# Reading a nanobody interface through its substitutions

Target sequence: MADVVQYRLEKTLIELEDLERKGIFSRAELAEIVKKRRKFEYSLKRPSPLKQDYLTFIDYEKHLHQLRCLRARSIARELKESGTKKRLKKSVSDDAGILRILGIFRLAVMRFKGDIDLWFRYLEFCREHGHGRMKKV

Starting nanobody sequence: QVQLQESGGGLVQAGGSLRLSCAVSGITSPIDSVYWYRQAPGKQRELVAIILSNGSTVYADSAKGRFTISRDNTKNTVYLQMDNLKPEDTAVYYCNAFIEMRSYWGQGTQVTVSS

Predicted complex (target, then binder):
Amino acid sequence: MADVVQYRLEKTLIELEDLERKGIFSRAELAEIVKKRRKFEYSLKRPSPLKQDYLTFIDYEKHLHQLRCLRARSIARELKESGTKKRLKKSVSDDAGILRILGIFRLAVMRFKGDIDLWFRYLEFCREHGHGRMKKV
Amino acid sequence: QVQLQESGGGLVQAGGSLRLSCAVSGITSPIDSVYWYRQAPGKQRELVAIILSNGSTVYADSAKGRFTISRDNTKNTVYLQMDNLKPEDTAVYYCNAFIEMRSYWGQGTQVTVSS
């Protein structure tokens, strides 16, 4: 069995290939994303990961998601202004950033179950982005 | 200790220009990426511009064509040149920098554009 960190990184490859195909990230940028994600994932595998380790990873993924969204909007605008009928298609990558952040939050609150501030951050993020997920709270 | 300090804000007439600076101190590693945000009274904080470690820039629609983000790595400073300012650009502007896998925020600088 490959280790859990490597397994989680491999599950994101489809998302990353989709982002490259859409022209949102270059291959060099994707390599850096994988490298940084690997470092974050291994920080969480330490015997005593800190709350800050989860929050820093979440913050990184939030910024990455914002960058993706801005680039996708820019590409969509250029396609529209060029007069072509081409449009960015919806795909697996459109929601992946939000789902990944939710996954990291879930791991964090399960490790720090009594941390009210962490739970509040998680629930607020769900309210803002993951509408269906609030039913499970 | 890492610190980010925004400066260059102030009061300006519509159509005018301002240049904001985000000076980073206390670092031993290069600045990776920098994000400029703004928050107007009663509104949520919104992203304005991004500059990545490779020099690539990305702009929100509200900023494109009017704002230019740049960086000077020898001074560890990132700039936001804001031209053709409009009253709706009135906000507190914040820089957020990634350094060694961590993000840091400045305290903000007020920009007020009068009509």
């Amino acid at each position: 069995m490959a280790d859990v960190v490597q397994y989680r990184l491999e599950k994101t490859l489809i998302e990353l290939e989709d982002l490259e195909r859409k022209g949102i990230f270059s291959r060099a940028e994707l390599a850096e994303i994988v490298k940084k994600r690997r470092k974050f994932e291994y920080s969480l595998k330490r015997p005593s990961p800190l709350k800050q380790d989860y929050l820093t990873f979440i913050d990184y993924e939030k910024h990455l998601h914002q960058l993706r969204c801005l680039r996708a909007r820019s590409i969509a605008r250029e396609l529209k202004e060029s007069g072509t009928k081409k449009r960015l298609k919806k795909s697996v990558s459109d929601d992946a950033g939000i789902l990944r952040i939710l996954g990291i939050f879930r791991l964090a609150v399960m490790r720090f179950k009594g941390d009210i501030d962490l739970w509040f951050r998680y629930l607020e993020f769900c309210r803002e982005h993951g509408h269906g997920r609030m039913k499970k709270v | 200790q890492v610190q980010l300090q925004e400066s260059g804000g102030g009061l300006v007439q519509a159509g005018g220009s301002l240049r904001l600076s985000c000076a980073v101190s206390g670092i031993t590693s290069p600045i990776d990426s920098v994000y400029w945000y703004r928050q107007a009274p009663g509104k949520q904080r919104e992203l304005v511009a991004i500059i990545l470690s490779n020099g690539s820039t990305v702009y929100a629609d509200s900023a494109k064509g009017r704002f230019t983000i740049s960086r000077d790595n020898t001074k560890n400073t990132v700039y936001l040149q804001m031209d053709n300012l409009k009253p709706e650009d009135t906000a507190v502007y914040y820089c957020n920098a990634f350094i060694e896998m961590r993000s840091y925020w400045g305290q903000g600088t007020q920009v007020t554009v009068s009509s």

The target is a U3 small nucleolar RNA-associated protein 6 N-terminal domain-containing protein from flowering plants. Its helical site includes K36 and F40, a stretch around D59, Y60 and H63, and the nonpolar L67 and L70 beside R71. Numbering is sequential along each chain and follows no antibody scheme.

Every structure here, like every gain, loss or tie, is computed rather than measured. Each variant is made from the parent sequence, the best design so far. Substitutions are always in the binder, and target residues are marked as such.

## 1. D32→N, L52→F, F98→L, S103→G

Q: D32 forms a salt bridge with target K36, L52 rests on target L67, F98 covers target D59, Y60 and H63, and S103 hydrogen-bonds to target D59. Do these substitutions undermine what the parent does well?

A: Yes, predicted binding falls sharply, and no reliable complex emerges. Losing the salt bridge and the aromatic ring may contribute, but neither change is isolated.

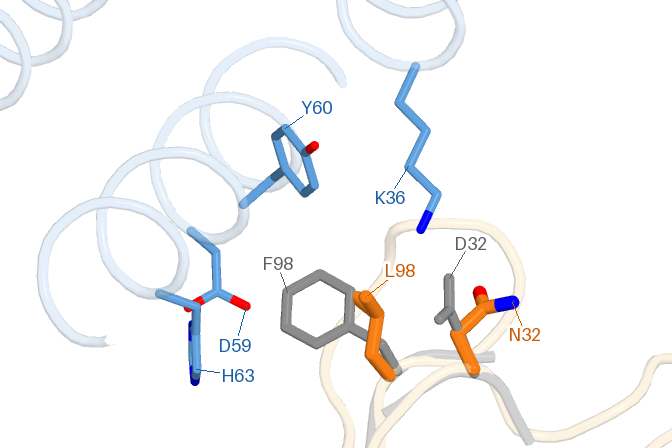
F98→L and D32→N overlaid on the parent's pose, with old side chains gray, new ones orange, and target K36, D59, Y60 and H63 blue. In every panel, a dashed line is a polar contact in that particular model; some don't hold up in repeat predictions, and the text doesn't count them.

## 2. D32→R, Y35→F, V58→I, R102→S

Q: D32 pairs with target K36, and Y35 lies against target H63, hydrogen-bonding to its backbone. V58 meets target L67, L70 and R71, while R102 grazes target T56. Does replacing them strengthen the binder's hold?

A: No, the computed hold is much weaker, with no dependable placement. Charge reversal and the missing tyrosine hydroxyl are both plausible causes.

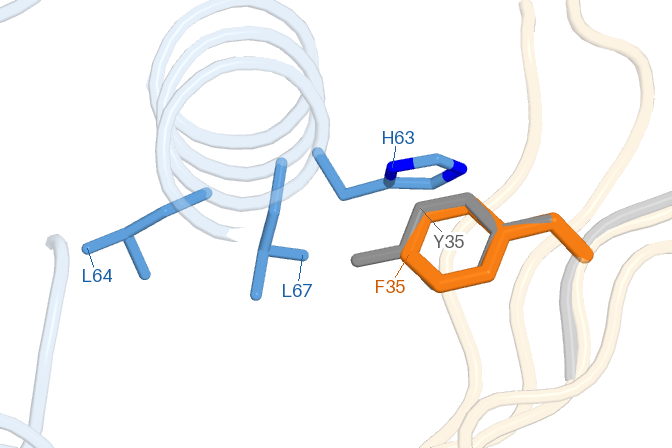
Y35→F overlaid on the parent's pose, beside target H63, L64 and L67.

## 3. Y35→R, Y59→I, N96→L, F98→M

Q: Y35, N96 and F98 all touch target H63, with Y35 and N96 supplying hydrogen bonds. Y59 brushes target L70. Is this variant predicted to bind more strongly?

A: No, it is predicted to bind far more weakly, and its position is uncertain. Replacing so much of the histidine's surroundings probably costs both fit and hydrogen bonding.

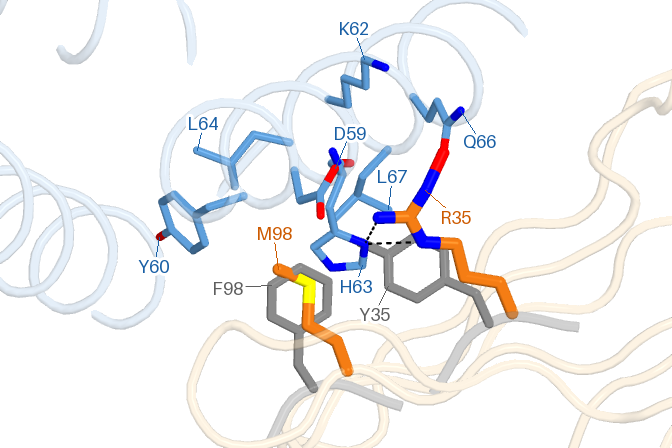
Y35→R and F98→M near target D59, Y60, H63 and L67.

## 4. S56→G, V58→Y, N96→D, F98→Y

Q: S56 skims target R71, and V58 sits against target L67, L70 and R71. N96 hydrogen-bonds to target H63, which F98 also touches. Does this variant weaken or strengthen the association?

A: It greatly weakens the modelled association, leaving no trustworthy contacts. Tyrosine might crowd position 58, though the substitutions cannot be judged separately.

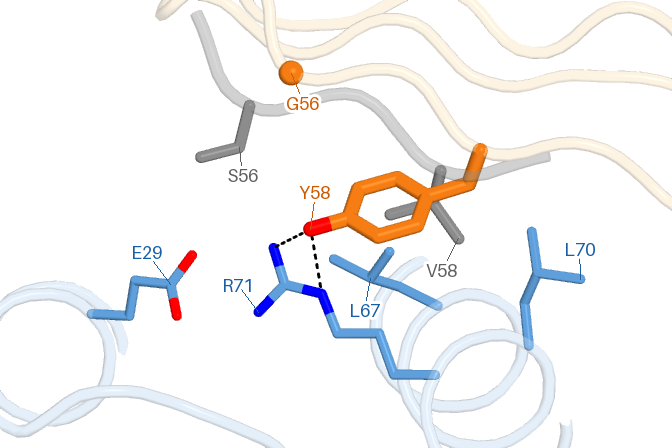
V58→Y and S56→G with target E29, L67, L70 and R71.

## 5. S56→T

Q: The parent is still the starting sequence, where S56 only just reaches target R71. S56→T: keep or toss?

A: Keep; predicted binding improves. The threonine itself makes no lasting target contact. Elsewhere, F98 gains target T56, while R102 meets target Q52 and forms a salt bridge with target D53. Y37 loses its hydrogen bond to target Q66, L52 leaves target L67, and V58 leaves target L70. The benefit may be indirect, as these mixed changes do not clearly explain it.

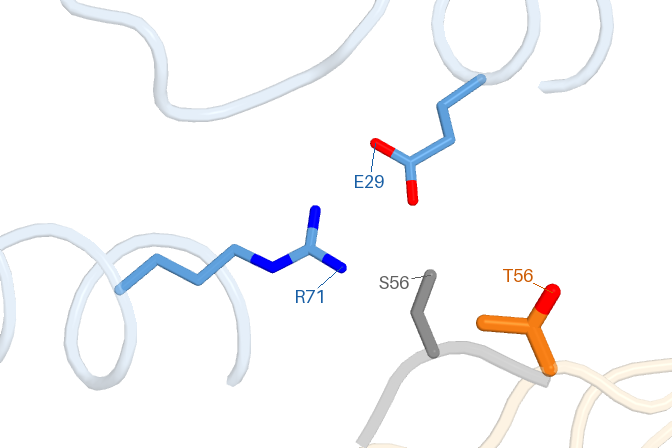
S56→T with target E29 and R71.

## 6. F98→W

Q: F98, in CDR3, now lies across target T56, D59, Y60 and H63. Does tryptophan undermine that fit?

A: No, it builds on it: predicted binding improves, and W98 joins the parent sequence. It touches the same residues, perhaps covering them more fully with its larger ring system. The contacts lost in variant 5 return, although Y37 and N96 stop packing against target H63 and R102 leaves target Q52.

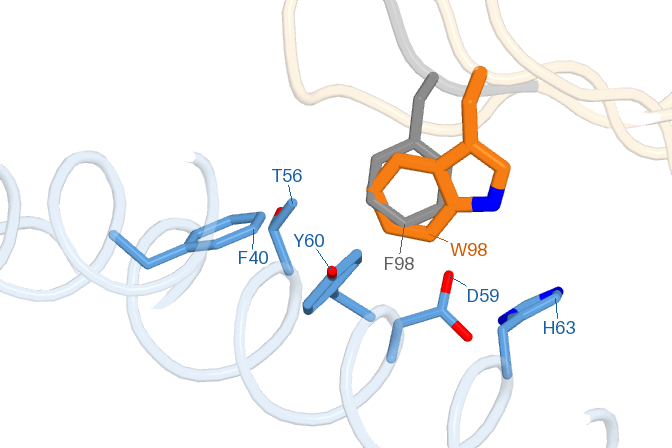
F98→W among target F40, T56, D59, Y60 and H63.

## 7. Y59→F

Q: Y59, in CDR2, makes glancing contact with target L70. Does removing its hydroxyl strengthen the hold?

A: No, computed binding stays roughly where it was, and the parent retains Y59. F59 has no steady target partner, suggesting that this position contributes little directly.

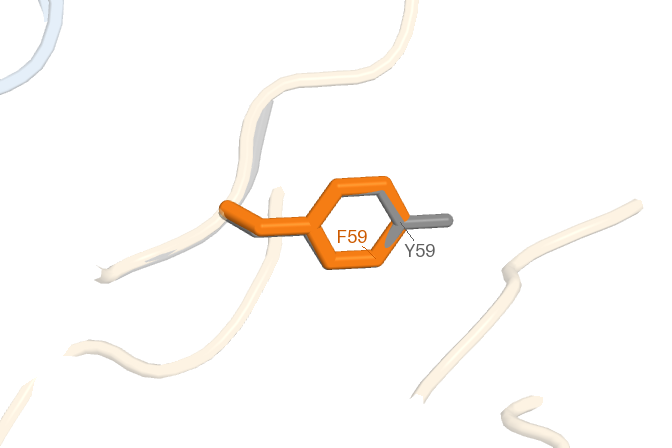
Y59→F, with no target residue near enough to draw.

## 8. L52→G

Q: L52, in CDR2, leans on target L67. Is the glycine variant predicted to bind more strongly?

A: No, predicted binding is far weaker, with no convincing bound arrangement. Glycine removes the nonpolar side chain and may also loosen the loop.

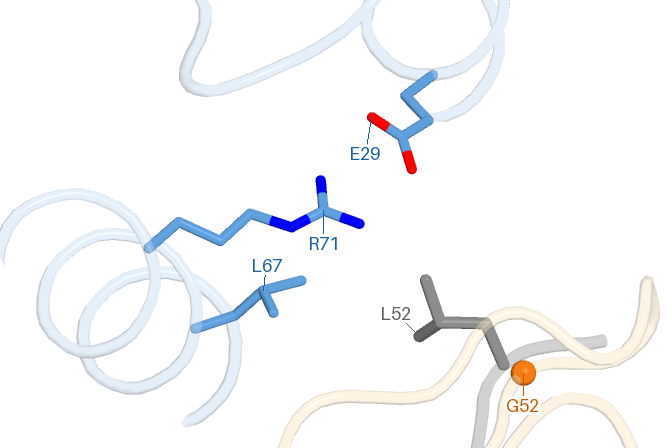
L52→G overlaid on the parent's pose, with target E29, L67 and R71.

## 9. Y35→N

Q: Y35, in CDR1, presses against target H63. Does asparagine weaken or strengthen the association?

A: It weakens the predicted association severely, and the binder cannot be placed reliably. A small amide probably cannot replace the broad surface of tyrosine.

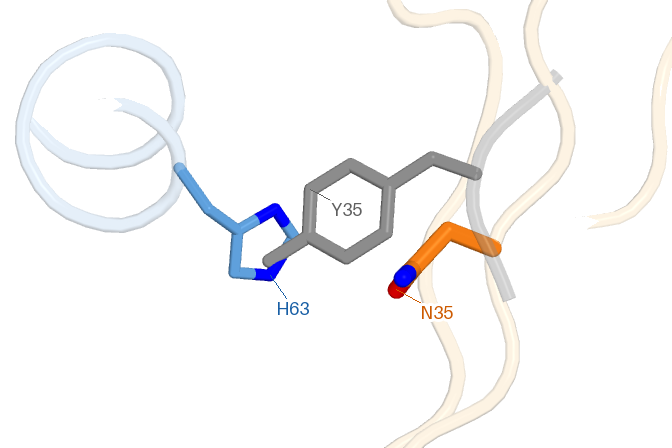
Y35→N beside target H63.

## 10. D32→R

Q: D32, in CDR1, forms a salt bridge with target K36 but also sits near the negatively charged target E32. D32→R: keep or toss?

A: Toss; computed binding worsens greatly, and no clear complex results. Arginine might in principle pair with target E32, but trading attraction to target K36 for repulsion seems to matter more.

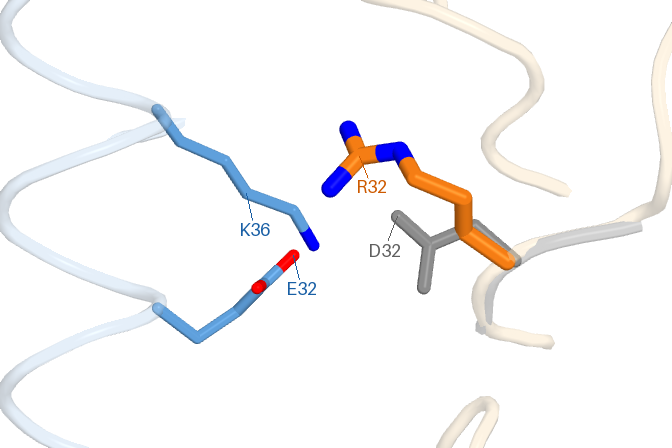
D32→R overlaid on the parent's pose, with target E32 and K36.

## 11. Y59→F, N96→D, I99→A, S103→V

Q: Y59 grazes target L70, and I99 has no regular target contact. N96 hydrogen-bonds to target H63, and S103 to target D59. Do these substitutions undermine the parent?

A: No, predicted binding improves, and all four are carried forward. D96 keeps the hydrogen bond and also packs against target H63, while V103 rests on target D59. F59 remains marginal and A99 makes no steady contact. W98 adds contact with target F40 and a hydrogen bond to target H63, and Y37 settles against target Q66.

A closer fit around the histidine may explain the gain, but no single substitution can take the credit. N96→D also appeared in variant 4, with different companions and the opposite outcome.

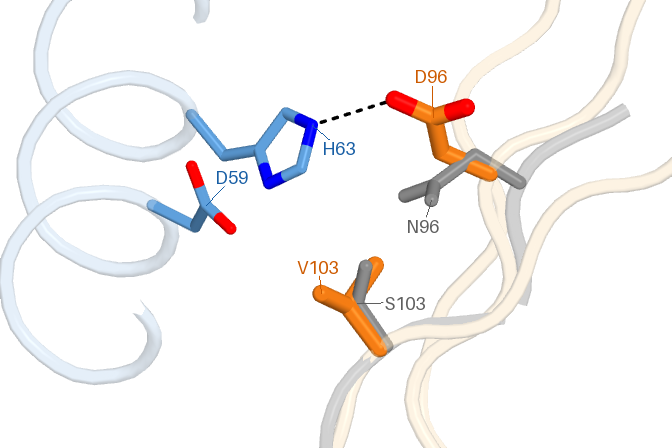
N96→D and S103→V with target D59 and H63.

## 12. Y35→N, I50→T, T56→E, W98→Y

Q: Y35 and W98 both touch and hydrogen-bond to target H63, and W98 also spans target F40, T56, D59 and Y60. I50 meets target L67, and binder T56 brushes target R71. Does this set strengthen the hold?

A: No, modelled binding drops steeply, with no dependable geometry. Y35→N was damaging alone and could suffice, so little can be concluded about the others.

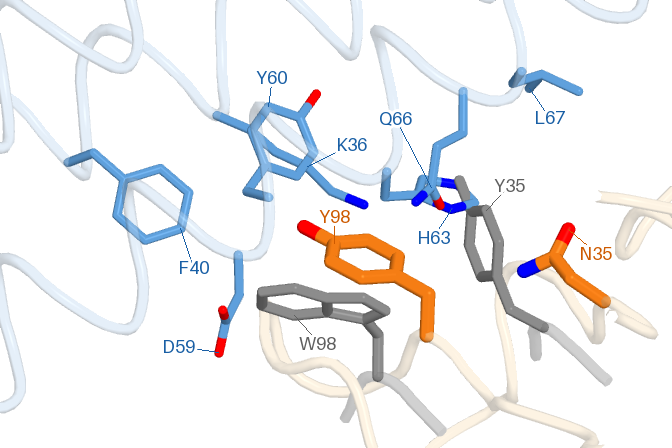
W98→Y and Y35→N near target F40, D59, Y60, H63 and L67.

## 13. V34→T, F59→Y, W98→F, V103→S

Q: V34 has no stable target contact, and F59 skims target L70. W98 reaches from target F40 to H63, and V103 lies on target D59. Is this variant predicted to bind more strongly?

A: No, it is predicted to bind much more weakly. F98 retains only target Y60, and S103 scarcely reaches target D59 and H63, while T34 and Y59 remain peripheral. Lost CDR3 packing is the likely cause, consistent with variant 6.

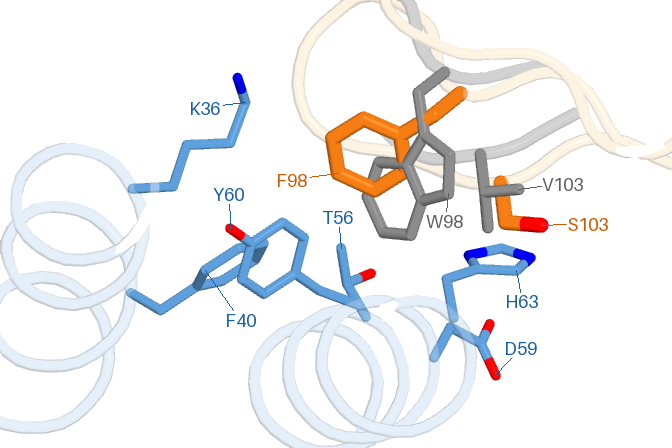
W98→F and V103→S with target F40, T56, D59, Y60 and H63.

## 14. V58→I

Q: V58, in CDR2, nestles against target L67, L70 and R71. Does isoleucine weaken or strengthen the association?

A: Neither; the prediction is about the same, and V58 stays. I58 touches the same residues, so the patch seems to accept the extra carbon without benefiting.

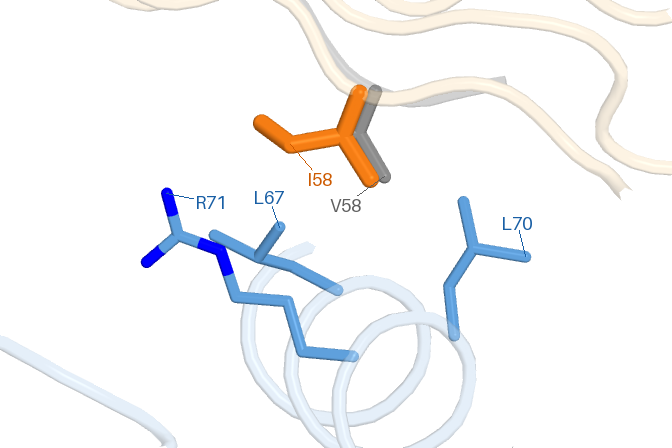
V58→I with target L67, L70 and R71.

## 15. Y35→S

Q: Y35 lies against target H63 and hydrogen-bonds to its backbone. Y35→S: keep or toss?

A: Toss; expected binding is far worse, and the binder's placement is unresolved. Serine has a hydroxyl but probably lacks the reach and surface to stand in for tyrosine.

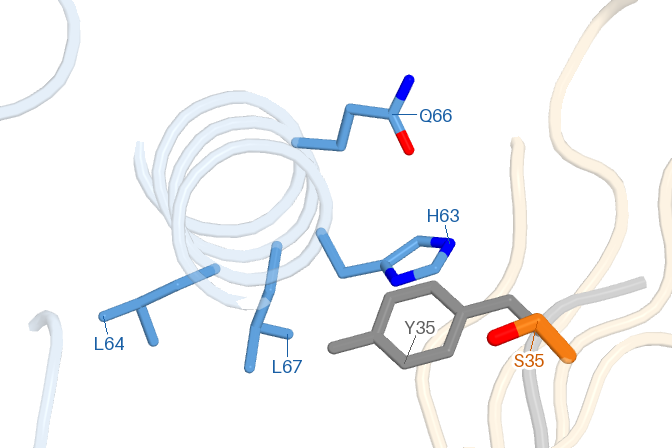
Y35→S overlaid on the parent's pose, with target H63, L64, Q66 and L67.

## What this target wants

The best design is variant 11, predicted to bind far better than the start. It carries S56→T, Y59→F, N96→D, F98→W, I99→A and S103→V.

Final sequence: QVQLQESGGGLVQAGGSLRLSCAVSGITSPIDSVYWYRQAPGKQRELVAIILSNGTTVFADSAKGRFTISRDNTKNTVYLQMDNLKPEDTAVYYCDAWAEMRVYWGQGTQVTVSS

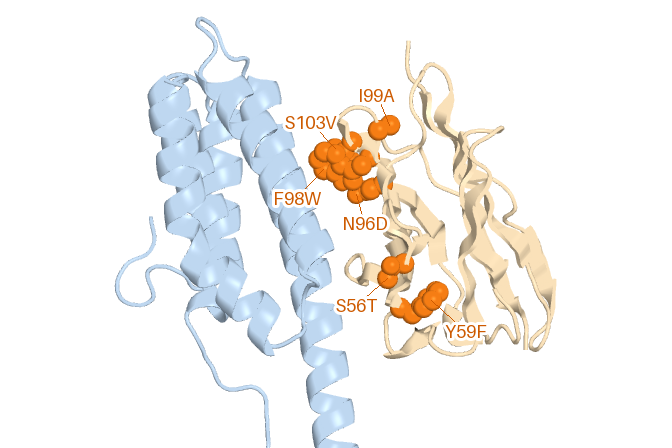
The final complex, with the target pale blue, the binder pale orange and substituted side chains as orange spheres.

The predictions favor surrounding target H63 with aromatic and hydrogen-bonding side chains, supplied by binder Y35, Y37, D96 and W98. Tyrosine at 35 and tryptophan at 98 are supported by single substitutions, as is threonine at 56, whose role is unclear. D96 and V103 are favored only as part of a group.

Nonpolar side chains suit the flanking surfaces. Binder L47, I50, L52 and V58 cover the patch formed by target L67 and L70, with isoleucine comparable at 58, and M101 lies on target K36, K39 and F40. Acidic D32 and D61 pair with target K36 and R77, respectively. Positions 37, 47, 61 and 101 are never varied, so their roles rest on modelled contacts alone.

The predictions argue against arginine at binder position 32, small polar residues at 35, glycine at 52 and a smaller ring at 98.